The target is a BPSL0067 family protein.

Target sequence: MAYIYTKVSDLEGKEKVGTTQCVALVQFYAGAPNHRGWKAGAAVLDNKDIQPGTAIATFVNGHYPSNSTGNHAALFIRHGINGFWVMDQWKDDRPADQNKKPTISSRFISSRGLTQRANGAWPNASNNADAYSVIEMR

Starting binder sequence: DDAEALARLRRLLRYFRRLERKYGVRRPRLRRRFARSVRTESNKSDLAEQLAQTLGQRARALRAAA

Modelled complex:
Amino acid sequence: MAYIYTKVSDLEGKEKVGTTQCVALVQFYAGAPNHRGWKAGAAVLDNKDIQPGTAIATFVNGHYPSNSTGNHAALFIRHGINGFWVMDQWKDDRPADQNKKPTISSRFISSRGLTQRANGAWPNASNNADAYSVIEMR
Amino acid sequence: DDAEALARLRRLLRYFRRLERKYGVRRPRLRRRFARSVRTESNKSDLAEQLAQTLGQRARALRAAA
Repeated sequence: MAYIYTKVSDLEGKEKVGTTQCVALVQFYAGAPNHRGWKAGAAVLDNKDIQPGTAIATFVNGHYPSNSTGNHAALFIRHGINGFWVMDQWKDDRPADQNKKPTISSRFISSRGLTQRANGAWPNASNNADAYSVIEMR
Repeated sequence: DDAEALARLRRLLRYFRRLERKYGVRRPRLRRRFARSVRTESNKSDLAEQLAQTLGQRARALRAAA
């Protein structure tokens, strides 16, 4: 069962929600449960019929790791050339030389090809379209 | 502002070819998909941003692999 917020495009520029972390966006708007219970559905790049507003995330061996860096959750918008657009947020606690993200905003995430490691992880997963699957629950 | 977006797209496609030569990594199918889309895509600014982010991410990956 997928979690969907059909008005995803209306979120551009709005104030961040909850803890301002990425998982809070999909929980607040799409009604996704706690990330510990998330299961990997279809890979986003393989699913051309995915609906706008579908909650998606990066997974390692089918699970969303609670304590790893580089994981991400977002709302899918649409496919593009070799990637897709998402609506997301994140906490602005990165170094000052990094791009800050003051609001909910859209961005394009591109494929990096087949860079999955033997242990199931993806290098730089949050910025790698290949790492994303639909959020489901068992 | 289609003329500016088109000029940016052309610069980005030239940069793509230079990256392929410099690092020996060739993705002619991906480059040609973008080149064809330049002719047909109505939102050239959207296409330019997709290509810029694609090339930015690829350049970082190539430097990290070296």

Structures and outcomes here are computed rather than measured, with each mutation's effect inferred from how a structure prediction model scores the interface.

## Design 1: position 46

What happens when D46->Y puts an aromatic ring in place of an acid in the binder's third helix?

Prediction: The design scores below the starting binder, which remains the parent sequence. Neither is placed reliably on the target, so there are no contacts to explain the difference.

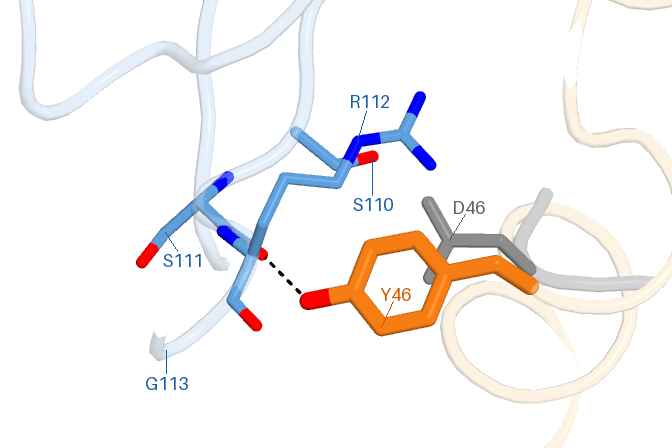
D46->Y near target S110, S111 and R112, with the old binder laid onto the new pose (old side chain gray, new one orange, target residues blue). Each close-up shows one of several predicted models, with close polar atoms joined by dashes; the discussion ignores those that don't recur across predictions.

## Design 2: position 50

How does an aromatic ring fare one turn farther along, with Q50->F?

Prediction: The predicted effect is negative. With either glutamine or phenylalanine here, the binder's placement is uncertain, leaving the cause unknown.

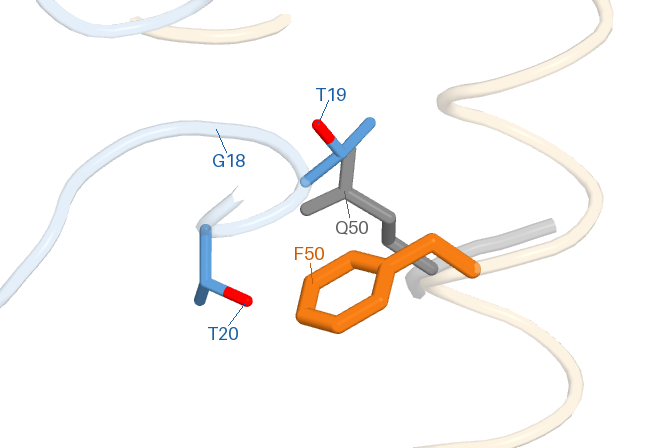
Q50->F near target G18, T19 and T20, with the old binder laid onto the new pose.

## Design 3: position 46

What does D46->P, a proline in the third helix, do?

Prediction: It scores below the parent sequence. Proline restricts the backbone and can disturb a helix, but without a dependable pose that explanation is only a guess.

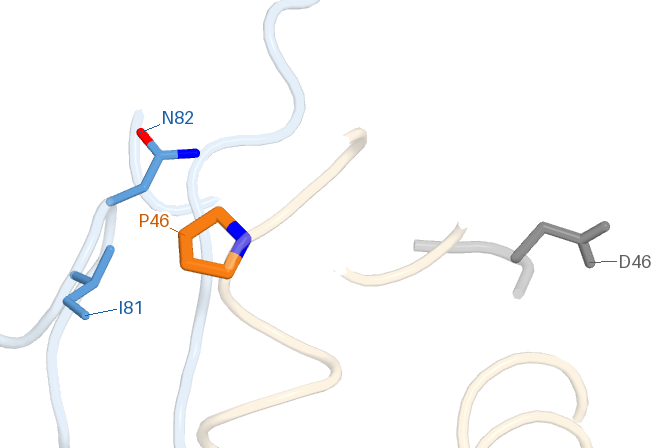
D46->P near target I81 and N82, with the old binder laid onto the new pose.

## Design 4: positions 30 and 33

In the binder's second helix, what follows from pairing L30->M with R33->I?

Prediction: The pair has a negative predicted effect. One side chain becomes more flexible and the other loses its charge, yet the binder still finds no settled position, so contacts offer no explanation.

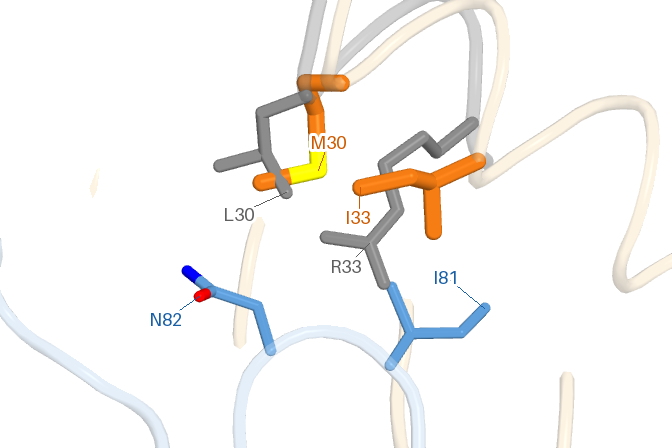
L30->M and R33->I beside target I81 and N82.

## Design 5: position 61

What if A61->D adds an acid near the end of the third helix?

Prediction: This design scores far above the parent sequence and takes its place. The binder now adopts a well-defined pose, with D61 forming a salt bridge to target R112 and resting against target L114. Alanine offers no charge to pair with arginine, so the new bridge plausibly anchors the helix.

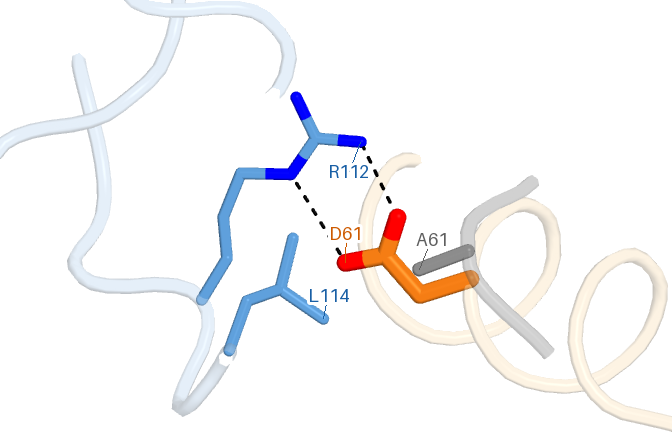
A61->D beside target R112 and L114.

## Design 6: positions 33 and 34

With D61 carried forward, how do R33->E and F34->L fare in the second helix?

Prediction: Their predicted effect is strongly negative. In the parent sequence, R33 and F34 both lie against target I81; after the mutations, the pose is no longer reliable. Smaller side chains may cover this hydrophobic loop residue poorly, though the charge reversal could also matter, and neither mutation can be blamed alone.

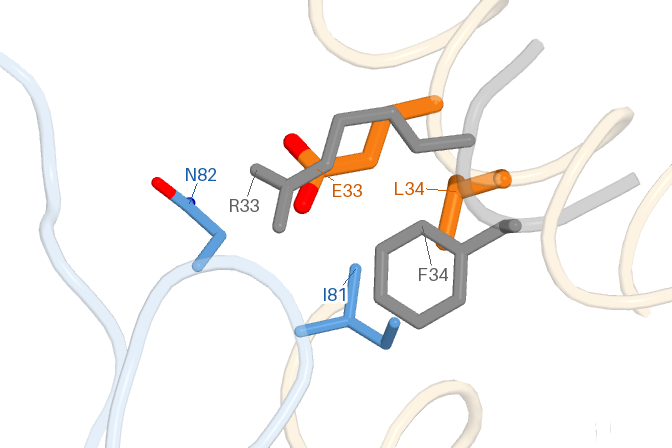
R33->E and F34->L beside target I81 and N82.

## Design 7: positions 30 and 49

What comes of combining L30->E in the second helix with E49->T in the third?

Prediction: The combination scores far below the parent sequence. Binder L30 originally meets target N82, and binder E49 leans on target W85. The variant has no dependable placement, perhaps because both supports are disturbed at once.

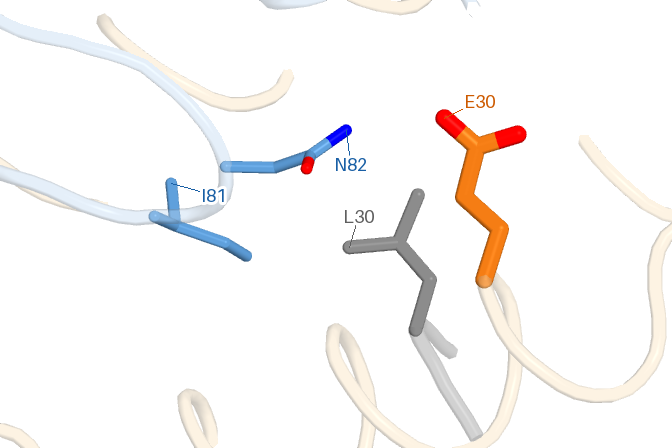
L30->E beside target I81 and N82.

## Design 8: position 54

How does the third helix respond to the larger, nonpolar side chain of T54->I?

Prediction: The predicted effect is negative. Binder T54 only grazes target F108 and S110, whereas I54 presses against target I81 and F108. Meanwhile, binder L30 loses contact with target N82, and binder Q57 loses its hydrogen bond to target R112. The added bulk may gain local contact at the expense of the surrounding fit.

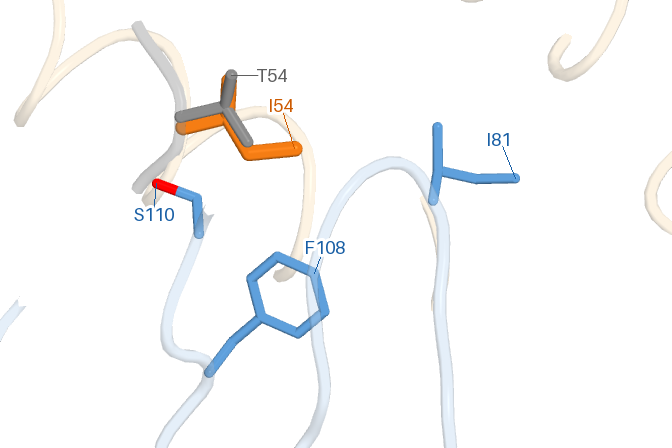
T54->I among target I81, F108 and S110.

## Design 9: position 50

What happens when Q50->E keeps the side chain's shape but adds a charge?

Prediction: It scores below the parent sequence. Binder Q50 hydrogen-bonds to the backbone of target I81 and lies against target W85 and F108. E50 keeps these interactions, touches target G80 and adds a hydrogen bond to W85, so the contacts do not explain the drop. Partly burying a charge beside aromatic rings may be costly.

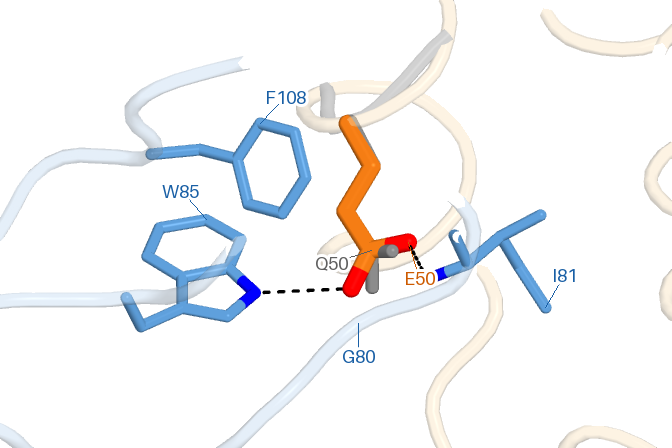
Q50->E among target G80, I81, W85 and F108.

## Design 10: position 30

How does L30->I, an exchange of isomers, fare?

Prediction: The effect is predicted to be strongly negative. I30 still touches target N82. Elsewhere, binder S37 replaces binder R33 against target I81, and binder T54 settles onto target S110. Branching nearer the backbone may alter how the second helix sits, although these modest changes hardly account for so large a drop.

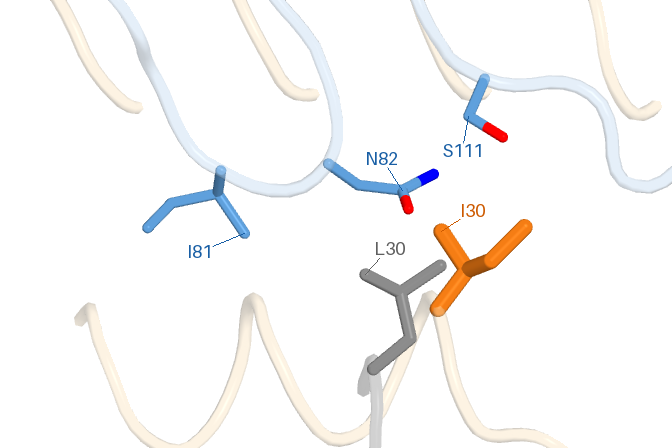
L30->I near target I81, N82 and S111.

## Design 11: position 30

What does L30->E do on its own?

Prediction: This design scores below the parent sequence. E30 stays against target N82 and adds a hydrogen bond to it. Binder T54 gains contact with target S110, but binder Q57 loses its hydrogen bond to target R112, suggesting a small readjustment. The steeper fall in design 7 implies that E49->T contributes there.

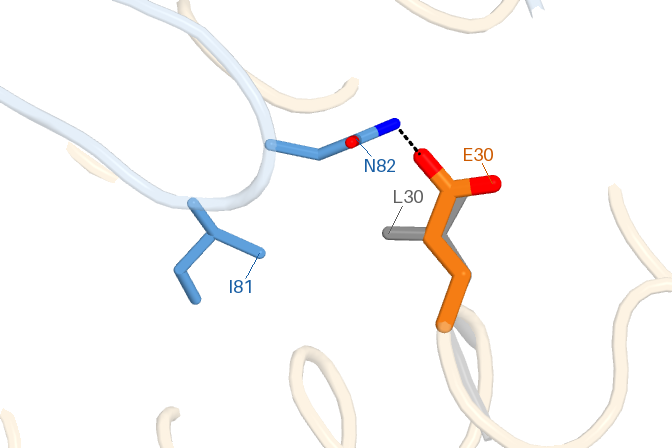
L30->E next to target I81 and N82.

## Design 12: positions 53 and 60

What results from making Q53->V and R60->E together in the third helix?

Prediction: The predicted effect is positive, and both mutations join the parent sequence. V53 touches target F108, as Q53 does. Binder R60 holds a positive charge close to target R112, whereas E60 forms a salt bridge with it. Binder Q57 also trades its hydrogen bond to R112 for bonds to target S110 and the backbone of target N127. Turning repulsion into attraction is a likely reason, but neither mutation is tested alone.

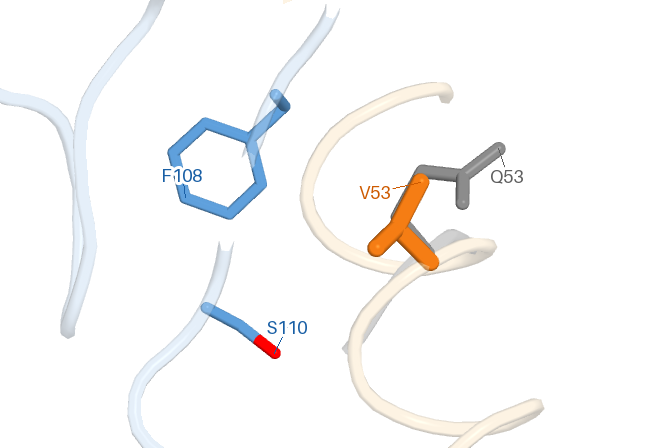
Q53->V beside target F108 and S110.

## Design 13: positions 50 and 54

How do Q50->L and T54->Y fare opposite the target's aromatic residues?

Prediction: Together they score far below the parent sequence. There, Q50 bonds to the backbone of target I81, and T54 just brushes target F108 and S110. The variant cannot be placed with confidence. Lost polarity at 50, crowding at 54, or both could be responsible.

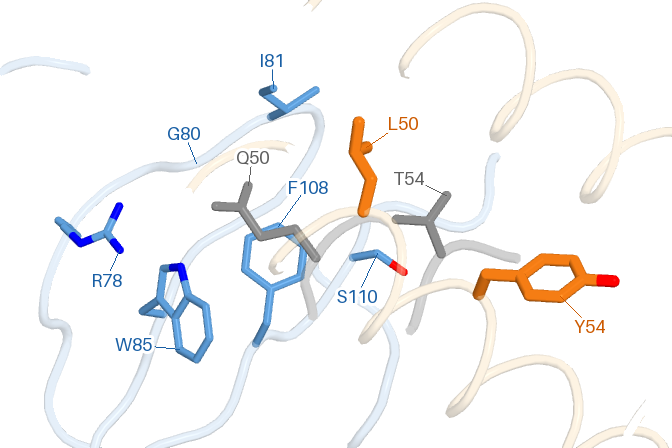
Q50->L and T54->Y near target I81, W85, F108 and S110.

## Design 14: position 30

What about a long, basic side chain, with L30->R?

Prediction: A large negative effect is predicted. The pose that holds binder L30 against target N82 gives way to an uncertain one. Since isoleucine and glutamate also fall short, leucine's particular shape and nonpolar character seem to suit this spot.

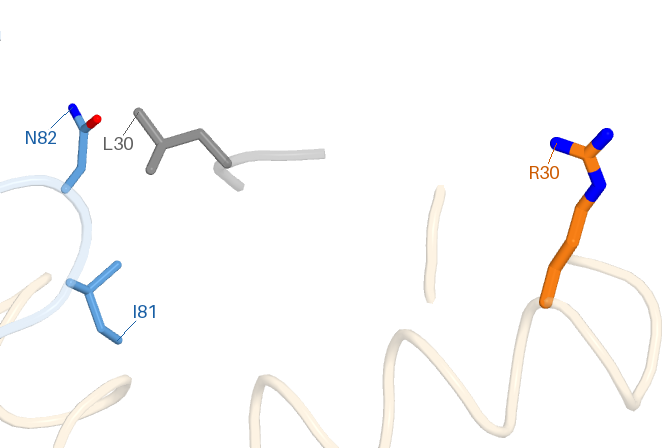
L30->R near target I81 and N82, with the variant laid onto the earlier design's pose.

## Design 15: position 50

What happens when Q50->V introduces a small hydrophobic side chain?

Prediction: The design scores far below the parent sequence. V50 contacts target I81, W85 and F108 but cannot make glutamine's hydrogen bond to the I81 backbone. A wholly nonpolar group may be a poor neighbour for this loop's polar backbone.

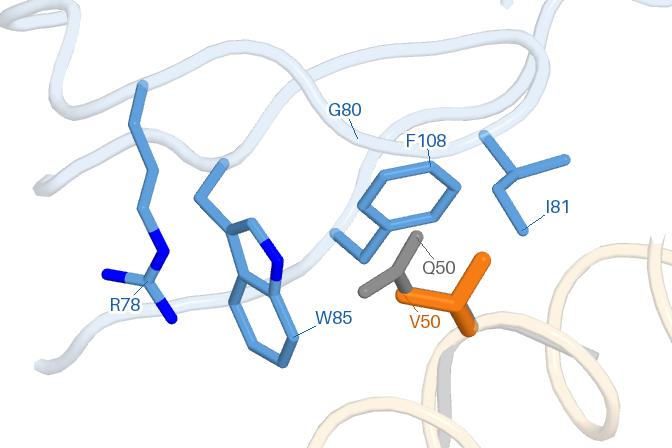
Q50->V among target R78, G80, I81, W85 and F108.

## Design 16: position 50

And Q50->I, one carbon larger than valine?

Prediction: Its predicted effect is strongly negative too. The binder shifts, leaving I50 without a consistent partner. Binder R33 comes away from target I81, and binder Q57 loses its hydrogen bond to target S110. Extra hydrophobic bulk apparently cannot stand in for glutamine.

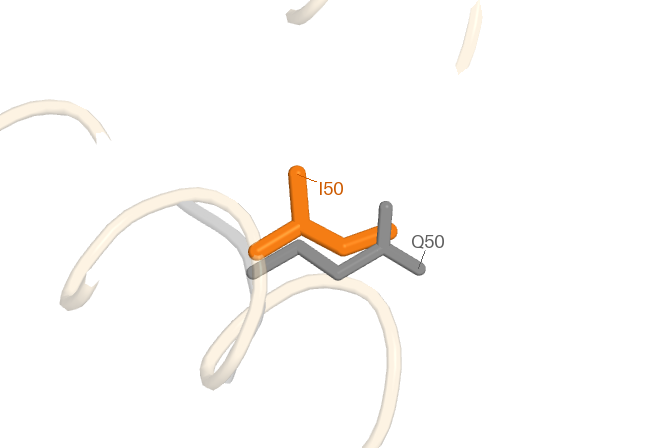
Q50->I with the old binder laid onto the new pose and no target residue close enough to draw.

## Design 17: position 57

What does shortening an amide side chain in the third helix, Q57->N, do?

Prediction: It scores above the parent sequence and is carried forward. Like Q57, N57 hydrogen-bonds to target S110 and lies along target R112. It gives up the bond to the backbone of target N127 and gains one to R112. The shorter, less flexible side chain may bridge S110 and R112 more readily.

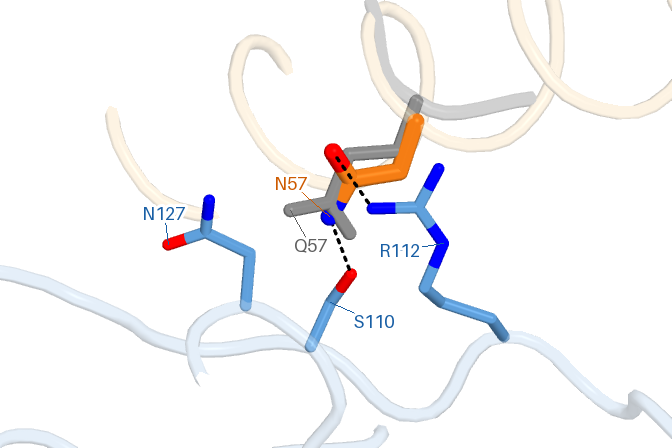
Q57->N among target S110, R112 and N127.

## Design 18: positions 30 and 61

How does L30->I fare alongside D61->L?

Prediction: The pair scores far below the parent sequence. I30 scarcely reaches target N82. L61 rests against target R112, without aspartate's salt bridge or its contact with target L114. Losing the charge pair probably hurts, but L30->I alone causes a large drop in design 10, so the shares are unclear.

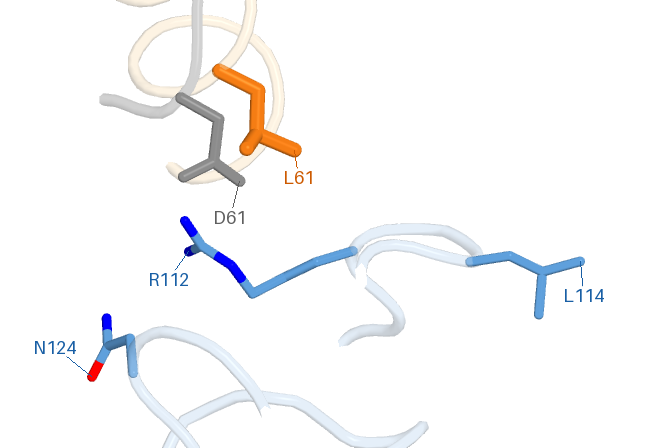
D61->L near target R112, L114 and N124.

## Design 19: position 50

What happens with Q50->T, which resembles valine in shape but carries a hydroxyl?

Prediction: The predicted effect is roughly neutral, and the parent sequence keeps Q50. T50 retains contact with target F108, but loses target W85 and the bond to the backbone of target I81. Binder T54 gains a hydrogen bond to target N82, which may compensate. The backbone bond thus appears dispensable, and an uncharged polar side chain may matter more.

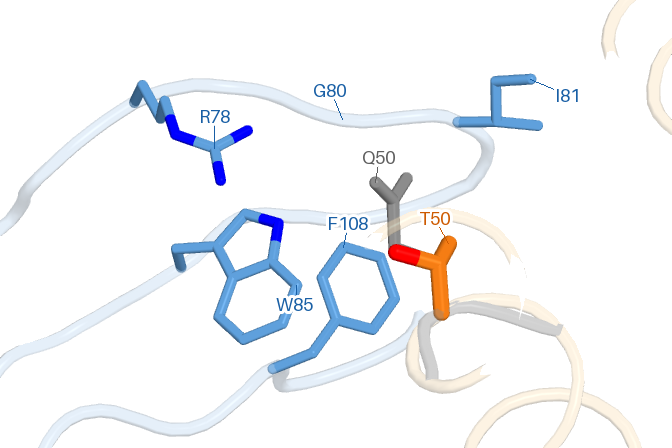
Q50->T near target R78, G80, I81, W85 and F108.

## What the target wants

The best design overall is design 17, which carries Q53->V, Q57->N, R60->E and A61->D and scores far above the start.

Final binder sequence: DDAEALARLRRLLRYFRRLERKYGVRRPRLRRRFARSVRTESNKSDLAEQLAVTLGNRAEDLRAAA

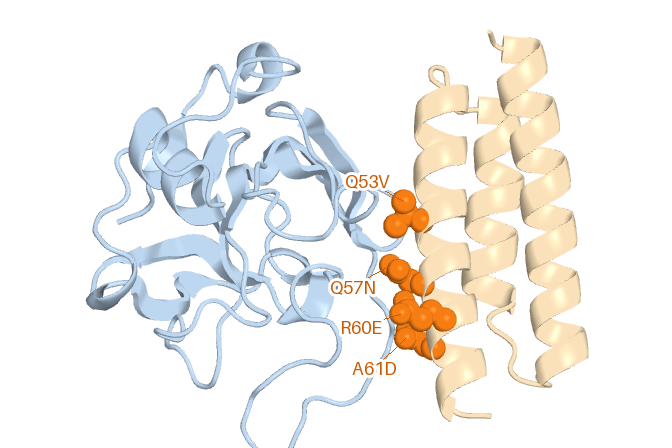
The final complex, with the target pale blue, the binder pale orange and side chains that differ from the start as orange spheres.

The predictions favor surrounding target R112 with acidic and polar groups from the binder's third helix. Aspartate at 61 has the clearest support, joined by glutamate at 60 and asparagine at 57, which also reaches target S110.

Along the same helix, D46, E49, Q50 and V53 cover target W85 and F108, while D46 forms a salt bridge with target R78. Binder position 50 does best with uncharged, polar glutamine or threonine, and position 54 with threonine rather than something bulkier. In the second helix, the predictions favor keeping L30 against target N82, and R33 and F34 against target I81.

They count against hydrophobic or acidic residues at binder position 50, added bulk at 54, the replacements tried for L30 and, less certainly, positive charge beside target R112.